Stepwise changes to a minibinder against an alginate lyase 2 domain-containing protein

Target sequence (possibly one domain of the full protein): MGFKQQILLTLATATCALAVSPVGSGSWTSVDPEFDVQECAGGTVSGSTFKLPESPNGSTSGSGCSNGHLRAERRYKNDYSSGVHQFGGQFKITSMGGNKVDLKQTFNGDDGPWFMMAVKDSGDLYNVEGGDTIASGVATVGQTVTINTVHDADSSSFDVYVNGNKTYSTSSVGGSYYDKFGAYTTDSGSGPITVEWTDISFWTQ

Starting binder sequence: GSSLDSPANKRRIKELYEELKRLRRKIYKEAKEGNRAEARRYYQEYERALAELKRLGGNDFSMNDDEIMALLKR

Here is the predicted structure of the unmutated complex.
Amino acid sequence: MGFKQQILLTLATATCALAVSPVGSGSWTSVDPEFDVQECAGGTVSGSTFKLPESPNGSTSGSGCSNGHLRAERRYKNDYSSGVHQFGGQFKITSMGGNKVDLKQTFNGDDGPWFMMAVKDSGDLYNVEGGDTIASGVATVGQTVTINTVHDADSSSFDVYVNGNKTYSTSSVGGSYYDKFGAYTTDSGSGPITVEWTDISFWTQ
Amino acid sequence: GSSLDSPANKRRIKELYEELKRLRRKIYKEAKEGNRAEARRYYQEYERALAELKRLGGNDFSMNDDEIMALLKR
């Protein structure tokens, strides 16, 4: 056994740890919550690939499907009502024929979809829950985009980082929150879309 | 000039988003308490506020609670 192989393995593990890193100040503890997969109206989740058809063409009998909307999401079981919580992930849209698709939610169990980041066909990212732009033109087809959300539920602050830069801040409300990501349509959104989500990470302080 | 691009229009849009969030919380509360008629009354207010938001050129807003939407459609 050569020392070269051990050095290469050490470098590879360090490189993987730097793909998506926590942002913001302080020390972060990595957590690995469980999740449920939600597939509605023809949406599909296959590994890291989340797909929606142009219009509903599948079952609406599954979890999260009663509103009839297109859905291909992971619903994380990381429910919290206090403390500081961070989500990190990378996405790449590999094809998009729809006009607008929701990619990441921070959901309040008593107040609905409190934060919902959508992508427009222009590549703009915005929060559906207020209409504010998060970042302009960053998420066009083929671009890898890193998203981190930092939610301090104790101080009621919520920050969004795009590619390591804080581009959006807002205030939260009380209640219990959990994270979802993938691809989902609201009343104004449409498929089709294919999104790859990778390097998914969660941290607490 | 165009009222859709005015500072007053932008402020009204932000007010409508806050009103829509408040109405959603009221609908959710009344529906969970079994007060269907009251929940539907707030939903009618929600629909009017959403129509105004769209007229002013705001983005969408969504009531993304499957259980509440199913209750309101009965």

All structures and binding effects described here were predicted by computation, and none was measured experimentally.

The first step made R24->Y + K73->N in the binder. R24, in helix 1, had formed a salt bridge with the target's E129, hydrogen-bonded to its D111 backbone and lain along G112 and P113. K73, in helix 3, had only grazed target N67. Predicted affinity was lower, and the starting design was retained. The variant could not be placed reliably; losing a positive charge beside two acidic residues was a plausible cause.

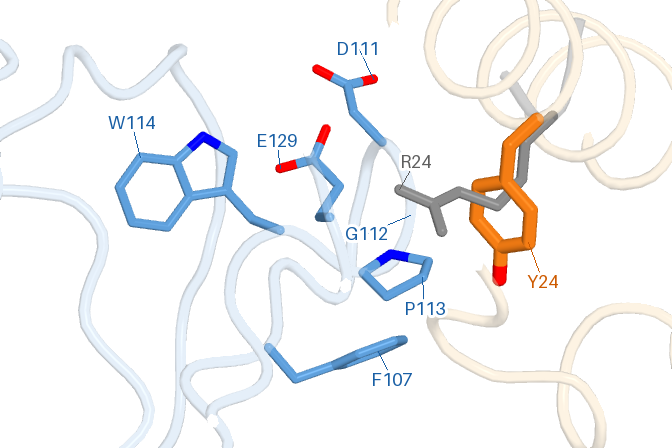
R24->Y near target D111, P113 and E129, with the old side chain gray, the new one orange and target residues blue. Throughout, dashed lines are the polar contacts of just the one model drawn; the text goes by what most predictions agree on, which may be fewer bonds.

Step 2 made S62->Y + N64->G in the binder's loop. S62 had touched target T186, while N64 had hydrogen-bonded to target Q105 and Y184 and contacted F107, P113 and M116. The predicted effect was positive, and this became the best design so far. Y62 hydrogen-bonded to target N67 and Y184 and rested against Y184, T186 and D187. The new glycine only brushed the target, and binder D60 lost its hydrogen bond to T186. Glycine may have supplied room or flexibility for the larger ring to settle.

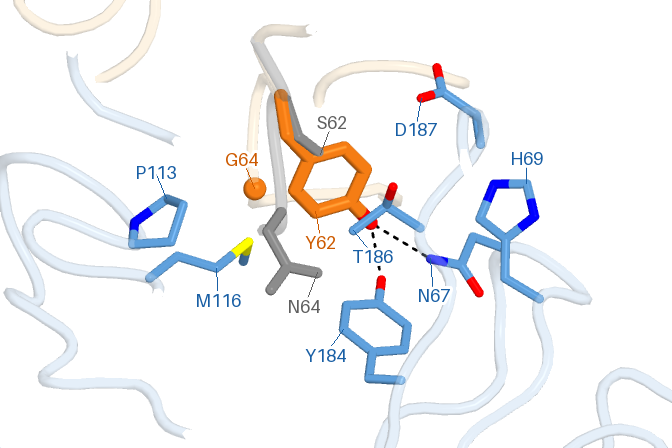
S62->Y + N64->G with target N67, Y184, T186 and D187.

Step 3 combined R24->E + M63->P. R24 had still bridged to target E129 and bonded to the D111 backbone, whereas loop residue M63 had scarcely reached target P113. The pair underperformed in silico and was dropped. No dependable complex emerged. Glutamate would face like charges, and proline could have restricted the loop.

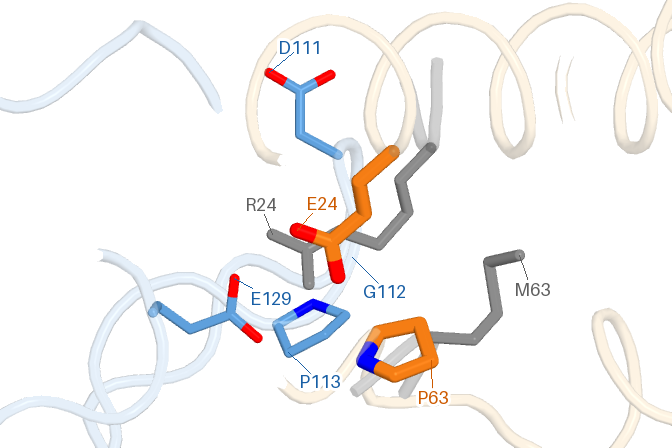
R24->E + M63->P with target D111, P113 and E129.

In step 4 the changes were Y62->R + D66->N. Y62 had held the contacts made in step 2, and D66, in helix 3, had hydrogen-bonded to target N67. Predicted binding was reduced, so the step 2 design stood. R62 kept a bond to target Y184 and reached P113, M116 and V128, but gave up N67 and D187. N66 touched target N67 and H69 without a hydrogen bond, and binder K32 lost its salt bridge to D110. These lost polar links may have outweighed the new contacts.

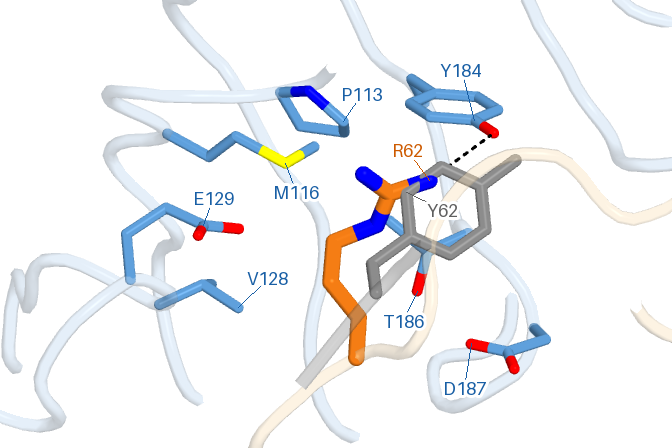
Y62->R with target P113, M116, V128 and Y184.

Step 5 tested R25->K + N59->W. R25, in helix 1, had paired with target D111. N59, in the loop, had leaned on target Y126 and hydrogen-bonded to K120 and the G131 backbone. Predicted affinity decreased, and neither change was kept. The binding mode was uncertain. Since lysine preserved the charge, bulky tryptophan at a polar site was the more obvious suspect, though it was not tested alone.

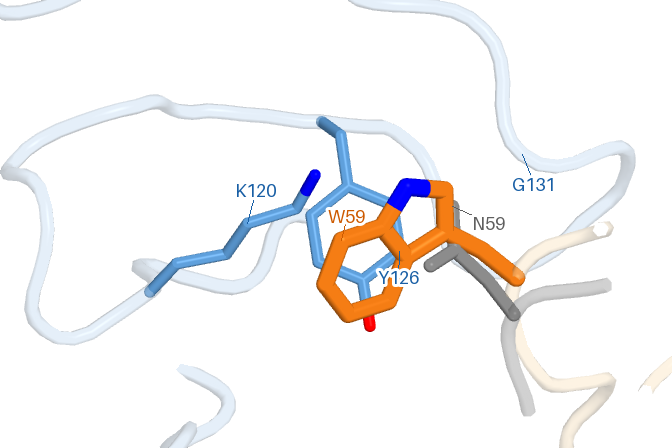
N59->W with target K120, Y126 and G131.

Step 6 introduced Y17->R + Y28->F in helix 1. Y17 had lain over target G130 and G131, and Y28 over target D110 through G112. The predicted effect was strongly negative, and the pair was discarded. No trustworthy placement was found. Glycines expose backbone that a flat ring can cover, which arginine might do less well; the missing hydroxyl at 28 could also have mattered.

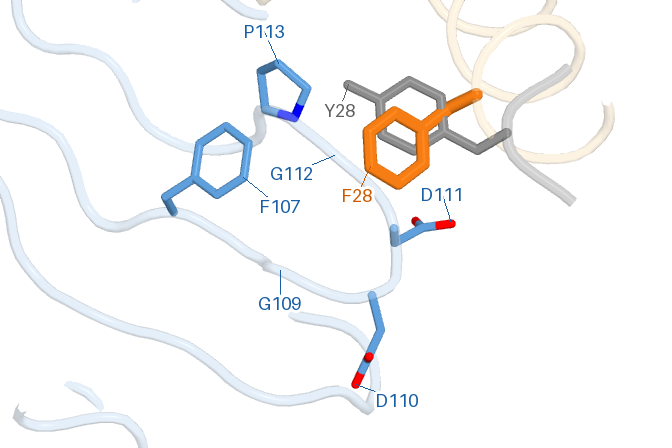
Y28->F with target D110, D111 and G112.

Step 7 made K14->V + N59->D. K14, in helix 1, had marginal contact with target D132, and N59 had still engaged target K120, Y126 and G131. This variant outperformed the step 2 design in silico and replaced it. D59 formed a salt bridge with target K100, hydrogen-bonded to Y126 and touched V128, while V14 had no lasting contact. An acid probably suited the nearby target lysines, and in later models D59 paired with K120 instead.

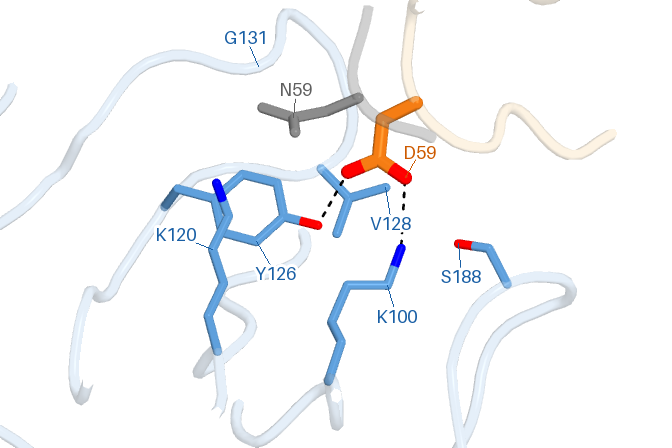
N59->D with target K100, K120, Y126 and V128.

Step 8 paired R24->K + D66->Q. R24 had contacted target D111 and G112 and bridged to E129; D66 had hydrogen-bonded to target S66. Predicted affinity increased, and both changes were carried forward. K24 kept the E129 salt bridge and bonded to the backbone of target P113 rather than D111. Q66 bonded to the S66 side chain and to the target backbone at G64, S66 and N67. The longer, neutral amide seemed well matched to that loop, although the benefit could have come from either change.

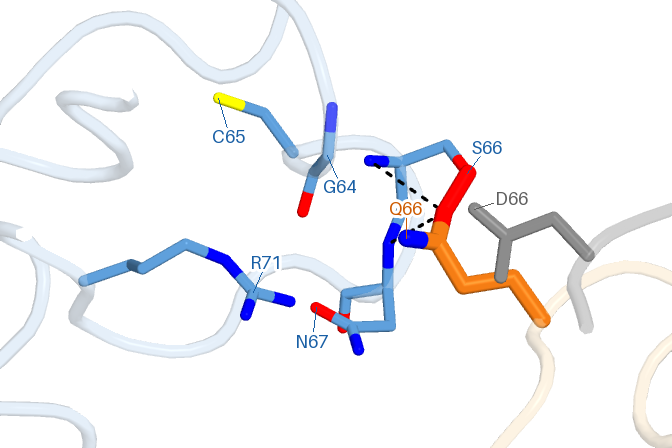
D66->Q with target G64, S66 and N67.

Step 9 tried K24->R + Y28->F. K24 had engaged target P113 and E129, and Y28 had covered target D111 and G112. Predicted affinity was much lower, leaving the step 8 design in place. R24 made salt bridges with both D111 and E129 but lost the P113 bond, and F28 touched only D111. In the loop, D59 lost target K120 and D60 lost its bond to Y126. An added salt bridge apparently could not offset losses across the interface.

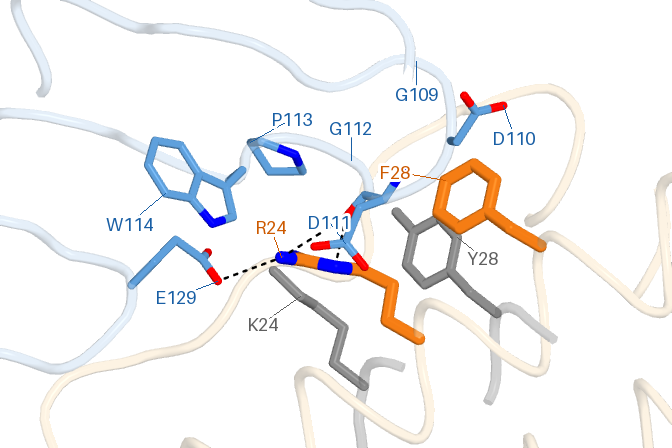
K24->R + Y28->F with target D111, G112, P113 and E129.

Step 10 consisted of K24->E + F61->M. K24 had supplied the countercharge to target E129, and loop residue F61 had rested against the same glutamate. Predicted binding was sharply reduced, and the changes were set aside. The complex could not be modelled with confidence. As in step 3, an acid at 24 was likely repelled, and this time a neighboring ring was also removed.

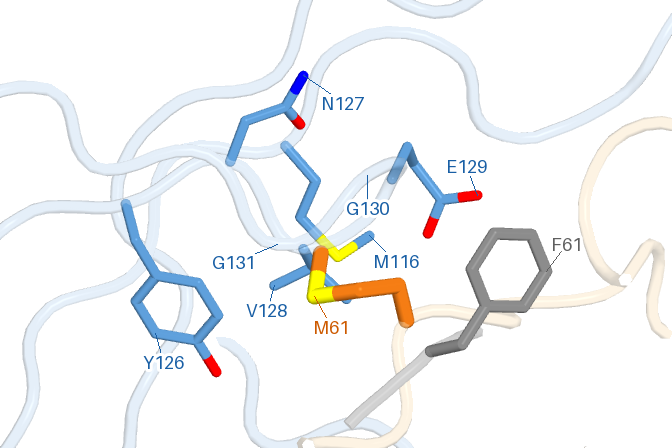
F61->M, overlaid on the earlier design's pose, with target V128, E129 and G130.

For step 11 the loop received D60->E + M63->A. D60 had formed a salt bridge with target K100 and hydrogen bonds with Y126 and S188, while M63 had only skimmed target P113. The variant underperformed by a wide margin in silico and was not kept. Its position on the target was unresolved. The charge was preserved, so aspartate's shorter reach may have mattered, or M63 may have supported the loop.

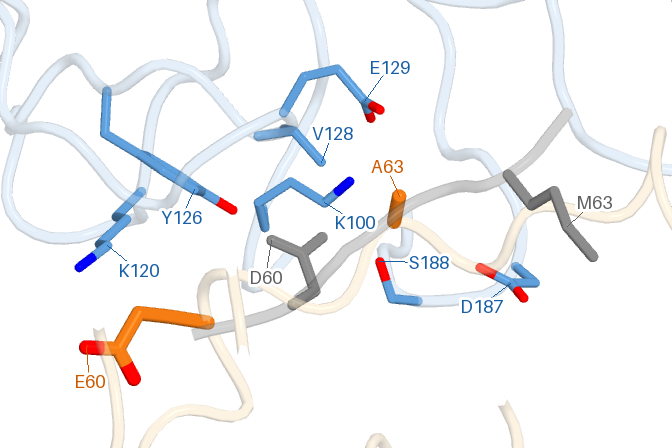
D60->E + M63->A, overlaid on the earlier design's pose, with target K100, Y126 and S188.

Step 12 applied D60->F + F61->I. D60 had linked target K100, Y126 and S188, and F61 had contacted target E129. Predicted affinity decreased steeply, and the step 8 design remained. No reliable arrangement was obtained. Phenylalanine could make neither the salt bridge nor the hydrogen bonds at 60, and branched isoleucine lacked a flat face at 61.

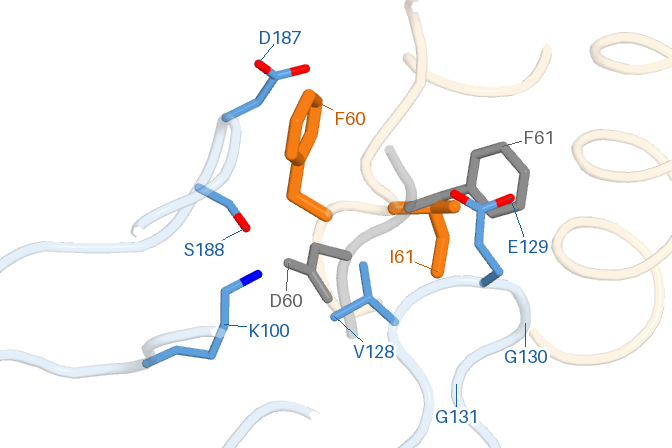
D60->F + F61->I with target K100, E129 and S188.

Step 13 made K32->R + I68->L. K32, in helix 1, had hydrogen-bonded to the backbone of target D110; I68, in helix 3, had no persistent target contact. Predicted binding was improved, giving a new best design so far. R32 kept that bond and added a salt bridge with target D111, and binder K24 settled against P113. L68 also made no persistent contact. Arginine's broad charged group, able to serve two partners, was the likelier contributor, though an indirect effect of leucine remained possible.

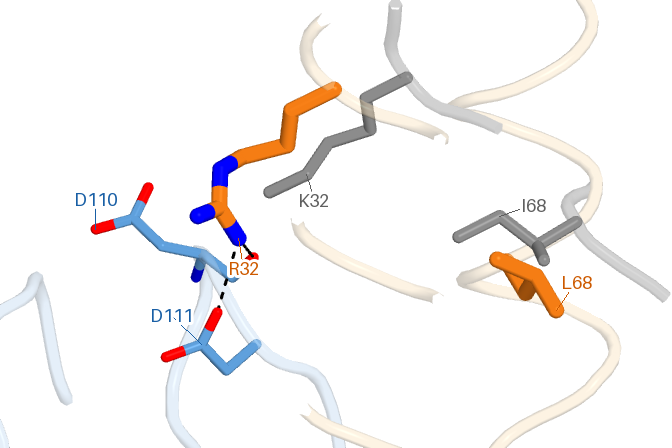
K32->R + I68->L with target D110 and D111.

Step 14 examined D59->K + F61->V. D59 had paired with target K120 and touched Y126, and F61 had lain against target E129. The predicted effect was markedly negative, so the pair was dropped. The model gave no firm binding mode. Lysine at 59 would face the target's own lysines, and valine would cover less surface than the ring.

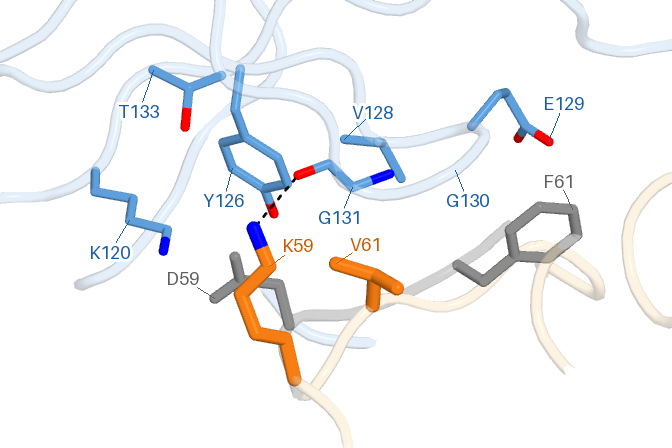
D59->K + F61->V with target K120, Y126 and E129.

In step 15 the binder received K24->Y + F61->W. Both old residues had contacted target E129, and K24 had also bonded to the target's P113 backbone. Predicted affinity was far lower, and neither change was adopted. The placement was again unreliable. Tyrosine removed the salt bridge, as in step 1, and tryptophan may have been too large.

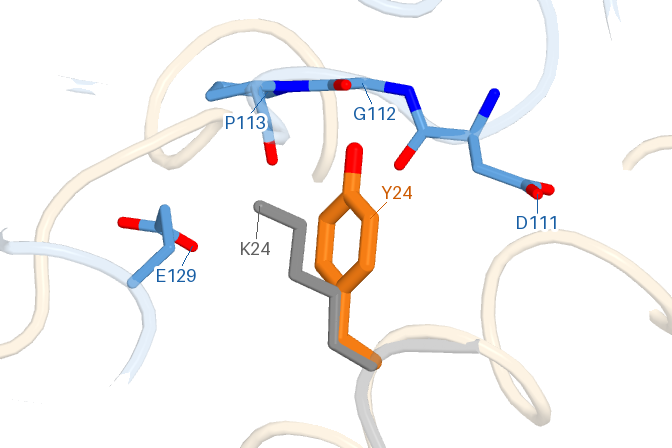
K24->Y, overlaid on the earlier design's pose, with target D111, P113 and E129.

Step 16 made R25->F + R32->Y. Both arginines had formed salt bridges with target D111; R25 had also touched target V173, and R32 the D110 backbone. In silico, the variant greatly underperformed the step 13 design, which was retained. No convincing complex resulted, plausibly because the acidic target loop lost two positive partners at once.

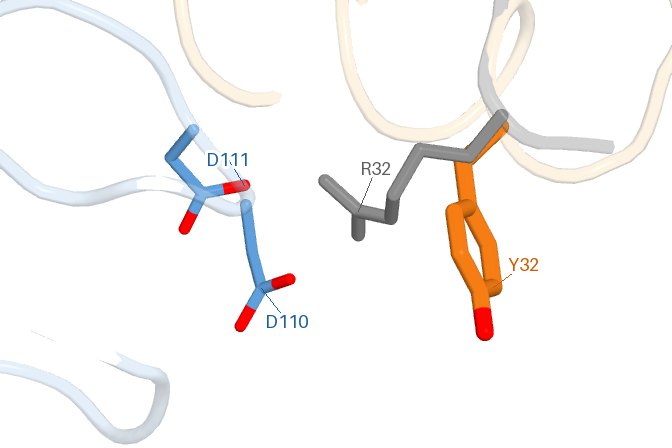
R32->Y, overlaid on the earlier design's pose, with target D110 and D111.

Step 17 brought D60->Y + G64->A into the binder's loop. D60 had engaged target K100, Y126 and S188, and the glycine had lightly touched target P113. Predicted binding was greatly reduced, and the changes were discarded. The variant had no well-defined position. Tyrosine was probably a poor substitute for a compact acid, and alanine may have limited the loop's conformations.

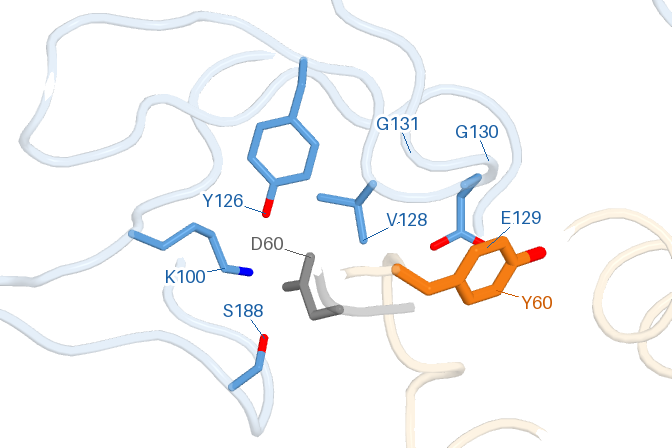
D60->Y, overlaid on the earlier design's pose, with target K100, Y126 and S188.

Step 18 combined Y28->W + F61->R. Y28 had rested on target D111 and G112, and F61 on target E129. Predicted affinity decreased substantially, and the pair was not kept. With no reliable structure, the cause was unclear. Arginine could in principle have paired with E129, but the fit of the original rings may have mattered more.

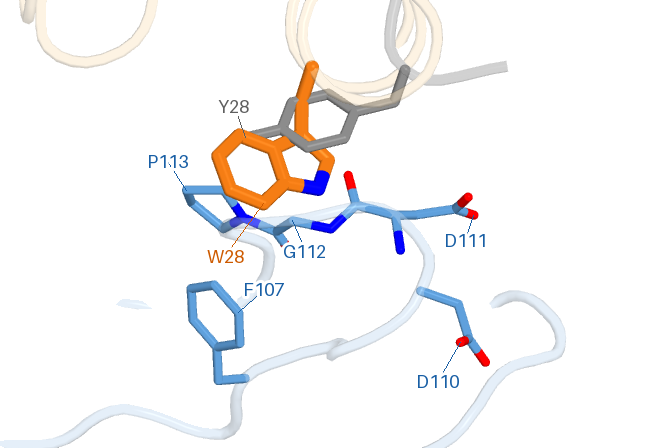
Y28->W with target D110, D111, G112 and P113.

The best design overall came from step 13 and carried K14->V + R24->K + K32->R + N59->D + S62->Y + N64->G + D66->Q + I68->L. Its predicted affinity was much higher than that of the starting design, and its interface was modelled with confidence.

Final binder sequence: GSSLDSPANKRRIVELYEELKRLKRKIYKEAREGNRAEARRYYQEYERALAELKRLGGDDFYMGDQELMALLKR

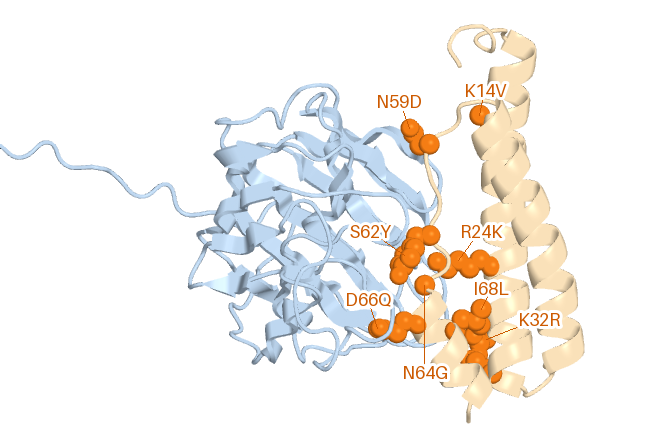
The whole final complex, with the target pale blue, the binder pale orange and side chains that differ from the start as orange spheres.

The predictions favored positive charge on helix 1 facing the target's acidic loops: binder K24 toward E129 and the P113 backbone, and R25 and R32 toward D111. They also favored binder tyrosines at 17 and 28, covering target G130 and G131, and D111 and G112, respectively.

In the binder's loop, the preferred pattern was short acids followed by rings. D59 paired with target K120, and D60 with target K100, Y126 and S188. F61 lay against target E129, while Y62 hydrogen-bonded to target N67 and Y184 and spanned P113, M116, T186 and D187, with glycine nearby at binder position 64. In helix 3, the neutral amide of Q66 suited the target backbone from G64 to N67, and E67 touched target F107.

The predictions argued against acids or rings at binder position 24, against lysine or tryptophan at 59, against removing both arginines at 25 and 32, and against every replacement tried for Y28, D60 and F61, including conservative ones. Because every step changed two residues, these preferences were inferred from pairs, and no single change was isolated.